Mutating an antibody Fv against an HPt domain-containing protein

The starting design is an antibody Fv that lies across the helices of an HPt domain-containing protein from Puniceicoccales. Its heavy chain covers a largely hydrophobic patch, and its light chain reaches the charged surface alongside. Structures and binding outcomes here are all predictions, with no measurements behind them.

Target: MDQISEIDGIEYDRDLPLFDGDHFSGVFDPENPDARKSLLLEIFGLFREECGSRVEAVERFLGQAADTVYRENIHFIAGSAANLGMARLAGLCRGVEQAIIVGRTFDLSACRVALRWEYESSCEAFSADPLVR

Starting design: VH: QVQLVQSGAEVKKPGSSVKVSCKASGYGQILYYNNWVRQAPGQGLEWMGWIQPVDGDPYYNPKFKGRVTITADKSTSTAYMELSSLRSEDTAVYYCARNLFARYLDYWGQGTTVTVSS VL: DIVMTQSPDSLAVSLGERATINCRSSQSLDEDDVKRYLEWYQQKPGQPPKLLIYKDSKLASGVPDRFSGSGSGTDFTLTISSLQAEDVAVYYCFHNSYSTSTFGGGTKVEIK

Modelled complex:
Amino acid sequence: MDQISEIDGIEYDRDLPLFDGDHFSGVFDPENPDARKSLLLEIFGLFREECGSRVEAVERFLGQAADTVYRENIHFIAGSAANLGMARLAGLCRGVEQAIIVGRTFDLSACRVALRWEYESSCEAFSADPLVR
Amino acid sequence: QVQLVQSGAEVKKPGSSVKVSCKASGYGQILYYNNWVRQAPGQGLEWMGWIQPVDGDPYYNPKFKGRVTITADKSTSTAYMELSSLRSEDTAVYYCARNLFARYLDYWGQGTTVTVSS
Amino acid sequence: DIVMTQSPDSLAVSLGERATINCRSSQSLDEDDVKRYLEWYQQKPGQPPKLLIYKDSKLASGVPDRFSGSGSGTDFTLTISSLQAEDVAVYYCFHNSYSTSTFGGGTKVEIK
């Protein structure tokens, strides 16, 4: 399966790229690809450490409705994913945030499955991209 | 080496606005979050908010929501903080500082003194 | 919102002696579903703050090993094992929960 199923109560564009390299257009010195790759790998390592633990926290959440802690973790993942060009993961997390903000009920169980899938798939795409490798 | 260079000191009248800039040197600096922290004379540090400049919305300390606007310009690696409806208690040194993924504020700007007086 | 309370407000310590600064959070930073880290910052007069300790106890680059951070949950400590003249400063604890971030009120360290 190369795409997660629709999640009841969550709206996001499931056709967004897992990694959008155009996100980094103009950010790095074109004459120094080694410096670019080194910085992106360092930032990716920090991303995995910080966001990996928050994905785990969301997966372990057993409440009946998203609470402040759940929302904080989702917000962190959204911003961090967006920063690294992981457009689909960011889109999923922003869709979840929006549902929480407007008080819309959504399928927490489906959301945790989708979050793990999009996180792992986005990390794989990032690390395999020629901008990074 | 990273440098965060802020705009110069400002003297403002009550009721006006101030906009402070913070320019980051070096490649890839737009990937870092930009934070704003202020310190009134003789007082402690007070966190105002942050922005993830590439694709993030700003986040504000509720104390300042409605009066503070934090923005960023990707092309110039510059972040901005604008504080409106100034009062005398807004007299402070305003710092920008960066972090990555909410880890820690590892680099700080030199500070911008804003004086609000009639 | 998490409140960070530092003690003491000021501290006078003889050169070469130990200085101990405490920080207490209103809520545990080590809850099962949320891990938040405590940081320590040093600020000398007329200068911006400087990072000393991150992730509760890790020394920032270039910070002398006489500085150490300890604690977990709600109670955290910054220790200067042998106070030097250049350590005269105000010290702040800080936590970043991503939705709210809060500094402690600060502790001024002076030479006795």

Numbering is sequential along each chain. Binder residues are marked heavy or light, and unmarked residues are the target's. Heavy L31, L100 and F101 gather around the target's I43, while heavy R103 and light R36 and K55 form salt bridges with target glutamates. Each variant is compared with the baseline, the best design so far.

The first variant is heavy L31K+D55E. Heavy L31 rests against F24, I43 and N83, and heavy D55 grazes A82 and R94. The prediction is unfavorable. The glutamate gains a salt bridge with R94, but the lysine only brushes N83 and several neighboring contacts vanish. A charge probably suits this hydrophobic site poorly.

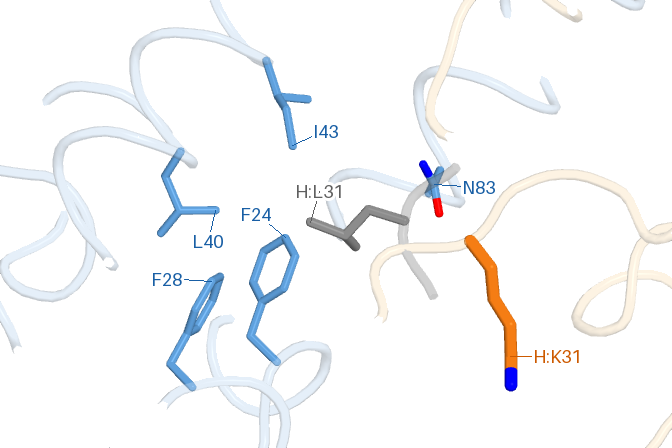
Heavy L31K near F24, I43 and N83, with the old side chain gray, the new one orange and target residues blue. Throughout, dashed lines are the polar contacts of just the one model drawn; the text goes by what most predictions agree on, which may be fewer bonds.

In heavy Y32V + light R36I, the tyrosine being replaced skims L39 and the arginine pairs with E72. When these mutations enter the baseline, predicted binding is greatly weakened. The valine meets N83, but the E72 salt bridge goes, as does the backbone hydrogen bond from heavy G28 to V27. Either loss could matter.

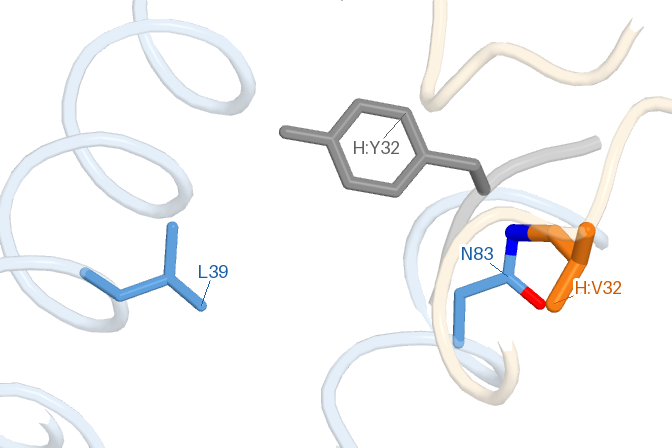
Heavy Y32V with L39 and N83.

Heavy L31M+W50S changes the leucine on F24, I43 and N83, and a tryptophan with no stable contact. There is reason to expect binding that is neither stronger nor weaker. Methionine keeps the leucine's partners and its backbone hydrogen bond to N83, suggesting that a flexible hydrophobic chain can stand in.

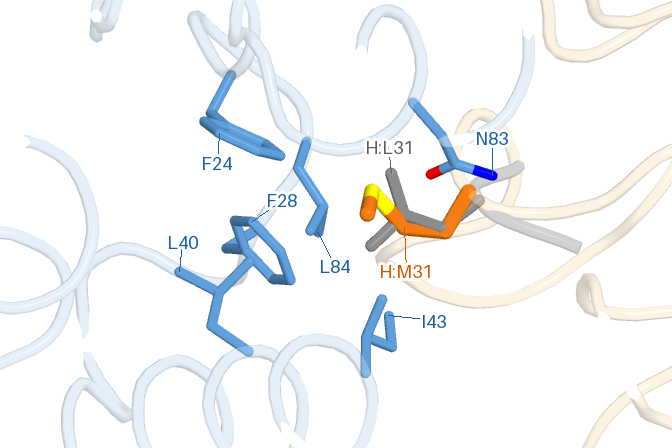
Heavy L31M among F24, I43 and N83.

Heavy I30Y+L31S+V54L alters that leucine again, along with the residues touching V27 and H23. This variant is expected to bind far less tightly. It yields no reliable pose, so its contacts are unknown, though serine is plausibly too small and polar to replace the leucine.

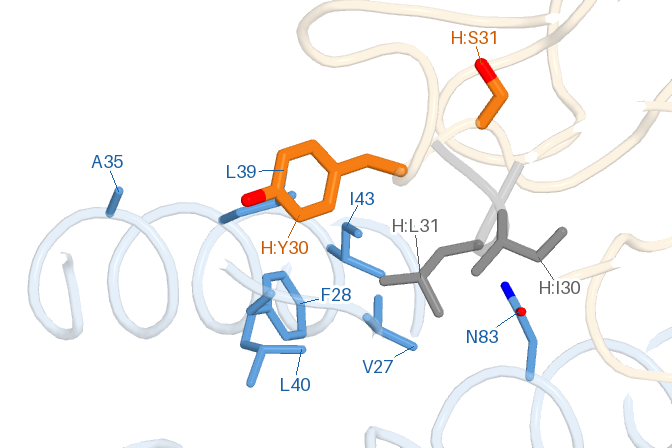
Heavy L31S and I30Y near V27, F28 and I43, with the variant laid onto the earlier design's pose.

Next is heavy G28Y+F101L + light Y98F. Heavy G28 bonds to the V27 backbone, heavy F101 sits among I43, L46, F47, E50, S80 and L84, and light Y98 lies against H75 and F76. Predicted affinity is maintained. The new tyrosine adds packing on V27, F28 and L39, while the other two positions lose partners, so gains and losses may cancel.

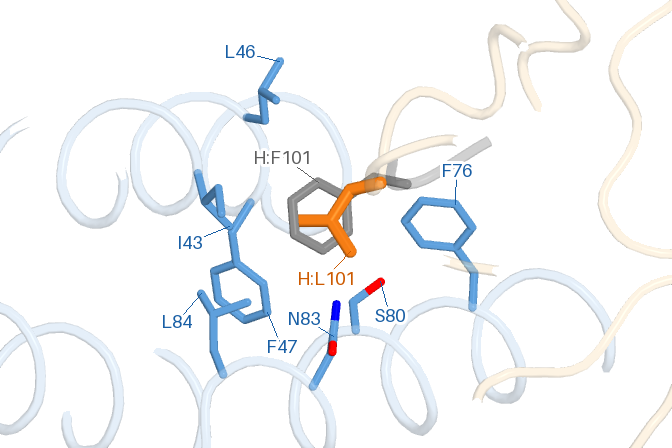
Heavy F101L with I43, L46, F47 and S80.

Heavy Y33F+Y59N + light D33Y replaces tyrosines that graze G79 and S80, and H75, respectively, plus an aspartate whose backbone bonds to N73. The computed binding call is unchanged. Light Y33 keeps that bond and spreads over A57, R60, F61 and V69, yet the added contact brings no net benefit.

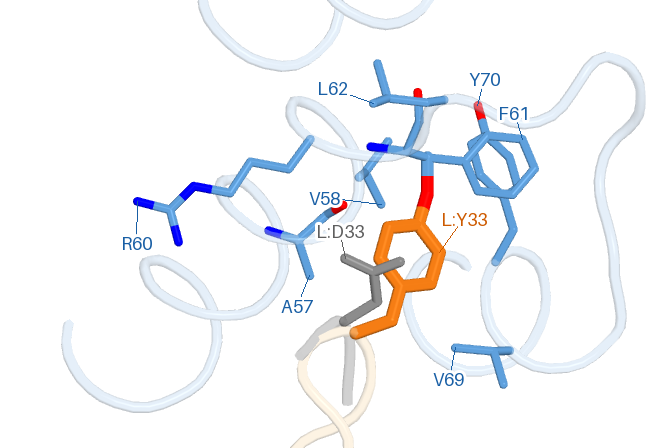
Light D33Y beside A57, R60, F61 and V69.

In heavy I30T + light S97I, the original isoleucine leans on V27 and the serine has no steady partner. No effect is predicted. The threonine only skims V27 and N83, and light I97 finds no partner either, so the packing at heavy 30 seems dispensable.

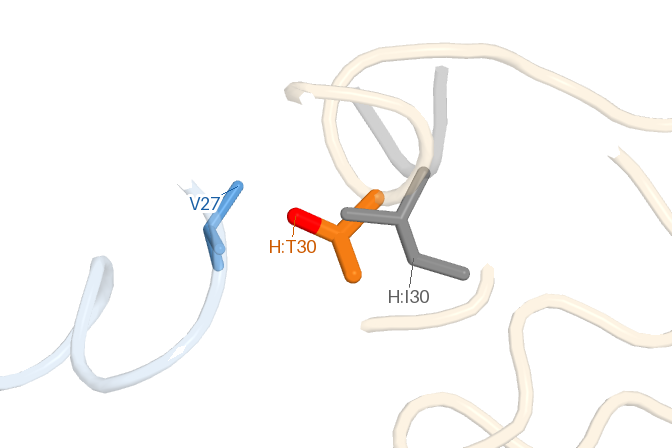
Heavy I30T next to V27.

Heavy L100F+R103G + light S97A changes a leucine on I43 and L46, an arginine bridging E49 and E50, and the same idle serine. With these introduced, modelled binding is weakened. The phenylalanine keeps only I43, and glycine makes no contact. Losing a positive charge beside two glutamates is a likely contributor.

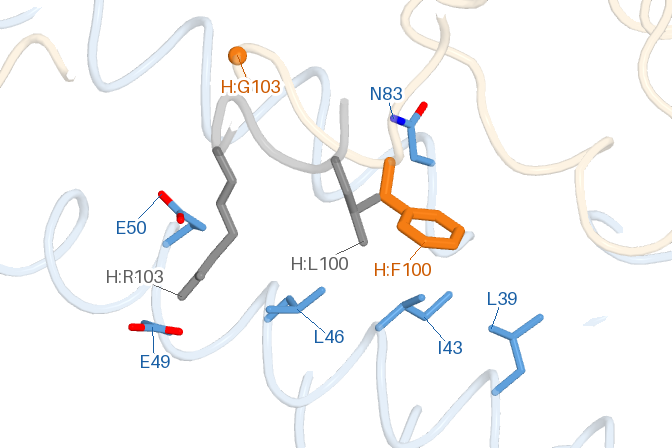
Heavy L100F and R103G with I43, L46, E49 and E50.

Light R36M+K55N+S99E replaces the partners of E72 and E49, and a serine that brushes E72. There is reason to expect much weaker binding. Both salt bridges disappear, and the new glutamate, though touching H75, puts a negative charge close to E72. All three mutations plausibly work against this acidic surface.

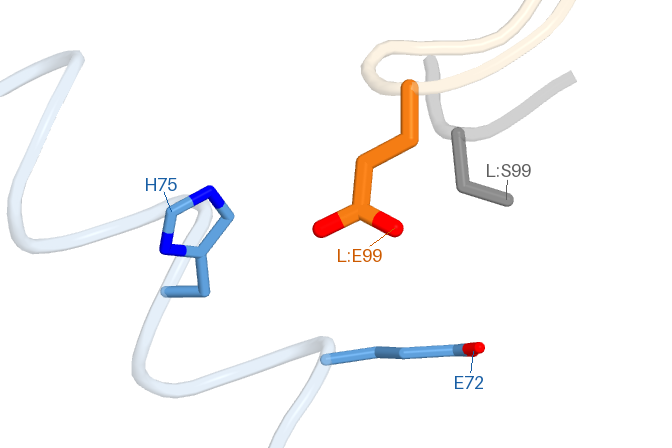
Light S99E near E72 and H75, with the old binder laid onto the new pose.

In heavy Q52L+A102M, the glutamine touches N83 and hydrogen-bonds to the G79 backbone, while the alanine just reaches F76. The binder is expected to bind more tightly, and this variant becomes the baseline. The leucine retains only N83, the methionine reaches L46, and light Y37 gains a hydrogen bond to E50. Added hydrophobic packing may outweigh the lost G79 bond, though neither mutation is tested alone.

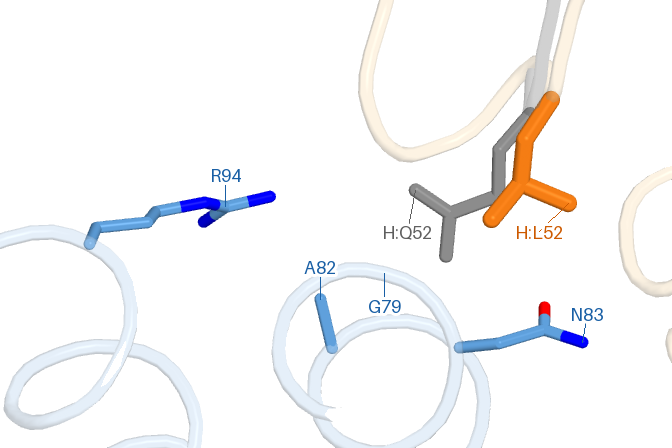
Heavy Q52L with G79, A82 and N83.

Heavy I30W+F101D changes the isoleucine on V27 and the phenylalanine now lying among I43, L46, F47, F76 and S80. Predicted affinity decreases. The tryptophan covers H23, F24 and V27, but the aspartate holds only L46 and a hydrogen bond to S80. Burying a carboxylate in a hydrophobic pocket is probably costly.

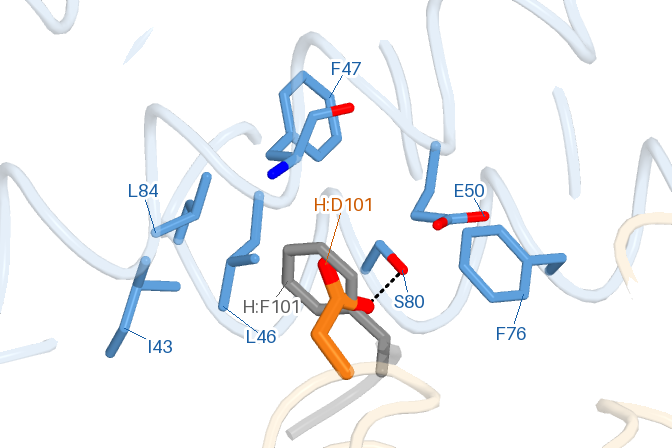
Heavy F101D among I43, L46, F47 and S80.

Heavy L31F+F101W + light K35R enlarges the leucine on F24, F28 and I43, the same pocket phenylalanine, and a lysine against R54. The computed call is weaker binding. Both new rings gain partners, including L84, but the arginine barely reaches R54 and heavy G28 loses its bond to V27. The extra bulk may displace the neighboring loop.

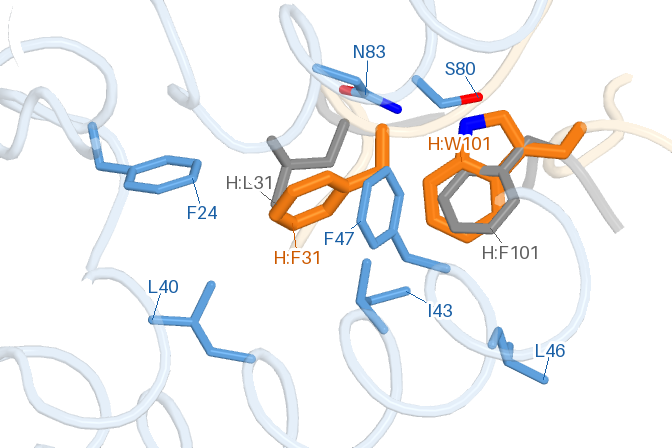
Heavy L31F and F101W around F24, I43, F47 and N83.

Light D33L replaces only the aspartate whose backbone bonds to N73. The prediction is neutral. Leucine keeps the bond and adds A57 and V69. As with tyrosine, extra packing here seems to count for little.

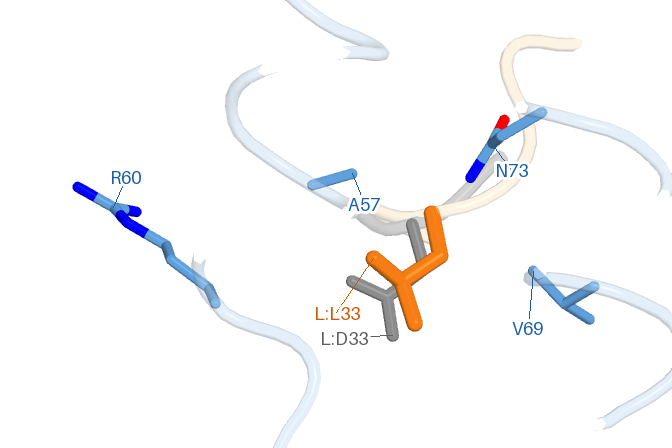
Light D33L with A57, V69 and N73.

Heavy F101L now comes alone, replacing the ring among I43, L46, F47, F76 and S80. When it is introduced, predicted binding improves, and it joins the baseline. Leucine keeps all of these but I43, while heavy Y32 settles against L39 and heavy L100 against E42. A smaller hydrophobic residue may let its neighbors seat better. Its earlier neutral result came with two other mutations and a different baseline.

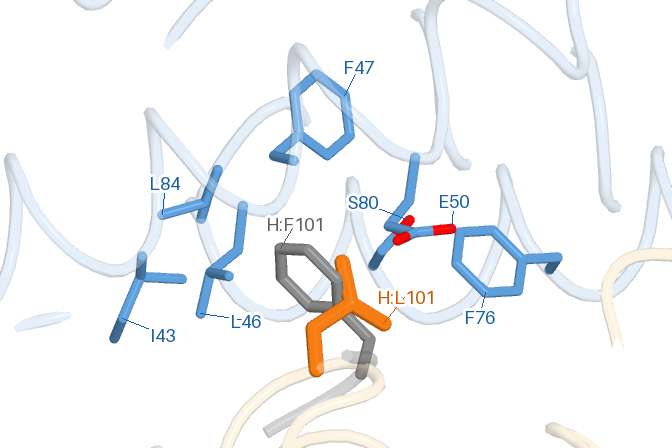
Heavy F101L among L46, F47, F76 and S80.

In heavy L52Y+V54N + light K35N, the leucine touches N83, the valine H23 and N83, and the lysine grazes E50, S53 and R54. There is reason to expect far weaker binding. The tyrosine stays on N83, heavy N54 hydrogen-bonds to H23 and N83, and light N35 to E50. Heavy L31 loses V27, but the contacts do not explain so large a drop.

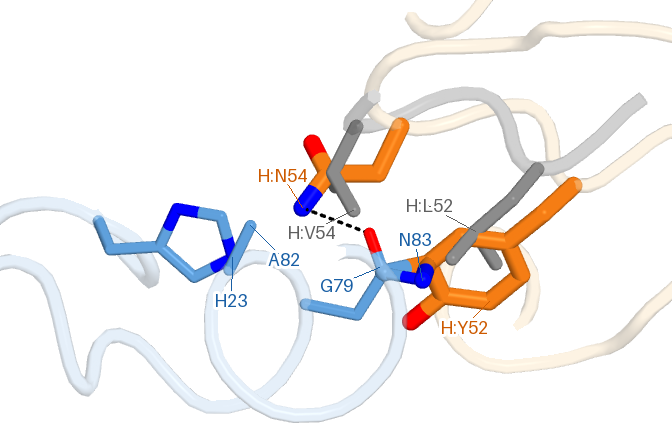
Heavy V54N and L52Y near H23 and N83.

Heavy V54T+L105F + light D33G changes that valine, a leucine with no stable contact, and the aspartate, which in this baseline also touches A57 and pairs with R60. The binder is expected to bind more tightly, and all three mutations carry forward. Threonine keeps H23 and adds a hydrogen bond to N83, the phenylalanine makes no steady contact, and glycine keeps only the backbone bond to N73. Threonine's valine-like shape plus a hydroxyl may help, but the credit cannot be divided.

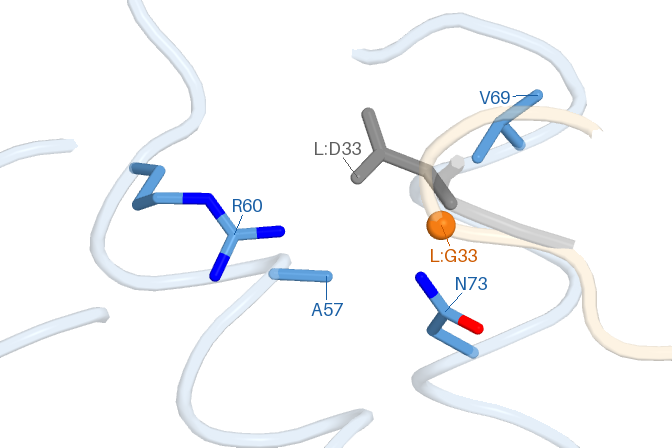
Light D33G with A57, R60 and N73.

Heavy L31I + light G33S replaces the leucine on F24, V27, F28 and I43, and the glycine bonded to N73. Predicted affinity decreases, so the baseline stands. Serine preserves the bond, while isoleucine trades V27 and F28 for L39. Branching next to the backbone may fit this site less well, although the serine could also contribute.

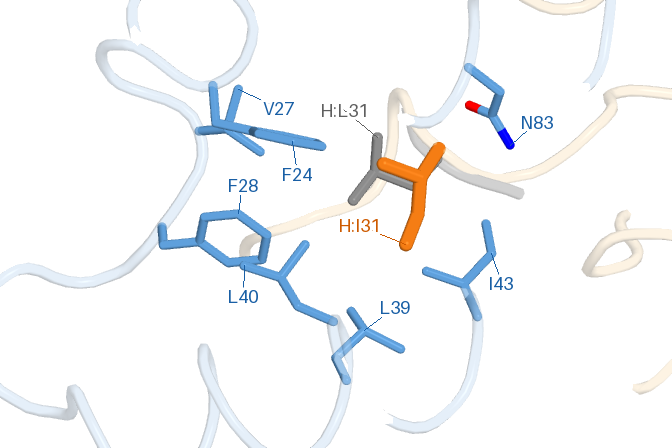
Heavy L31I among F24, V27, F28, L39 and I43.

The best design overall carries heavy Q52L+V54T+F101L+A102M+L105F + light D33G. It has a confidently modelled interface and is predicted to bind far better than the start.

Final design: VH: QVQLVQSGAEVKKPGSSVKVSCKASGYGQILYYNNWVRQAPGQGLEWMGWILPTDGDPYYNPKFKGRVTITADKSTSTAYMELSSLRSEDTAVYYCARNLLMRYFDYWGQGTTVTVSS VL: DIVMTQSPDSLAVSLGERATINCRSSQSLDEDGVKRYLEWYQQKPGQPPKLLIYKDSKLASGVPDRFSGSGSGTDFTLTISSLQAEDVAVYYCFHNSYSTSTFGGGTKVEIK

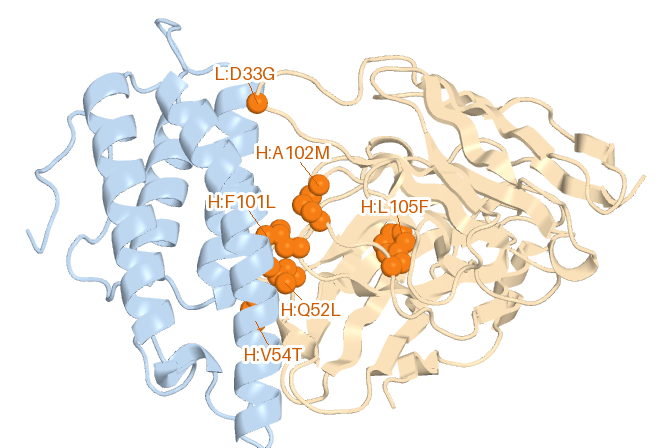
The final complex, with the target pale blue, the binder pale orange and side chains that differ from the start as orange spheres.

The predictions favor medium-sized hydrophobic side chains at the center of this interface. Leucine suits heavy 31, against F24, V27, F28 and I43, with methionine tolerated. It also suits heavy 101, against L46, F47, F76 and S80, flanked by heavy L100 and M102. Near N83, the favored design has leucine at heavy 52 and threonine at heavy 54. Heavy G28 and light G33 hold V27 and N73 through backbone bonds, and larger side chains at either position show no net gain.

Around the acidic rim, the predictions favor keeping heavy R103 and light K55, which finish paired with E42 and E49. Light R36 also looks worth keeping, since both variants lacking it fare far worse, although its E72 bridge is not among the final contacts. They disfavor charges or larger rings at heavy 31 and 101, and an added negative charge near E72. Most of these lessons rest on combined mutations, and throughout, more contacts alone do not mean tighter predicted binding.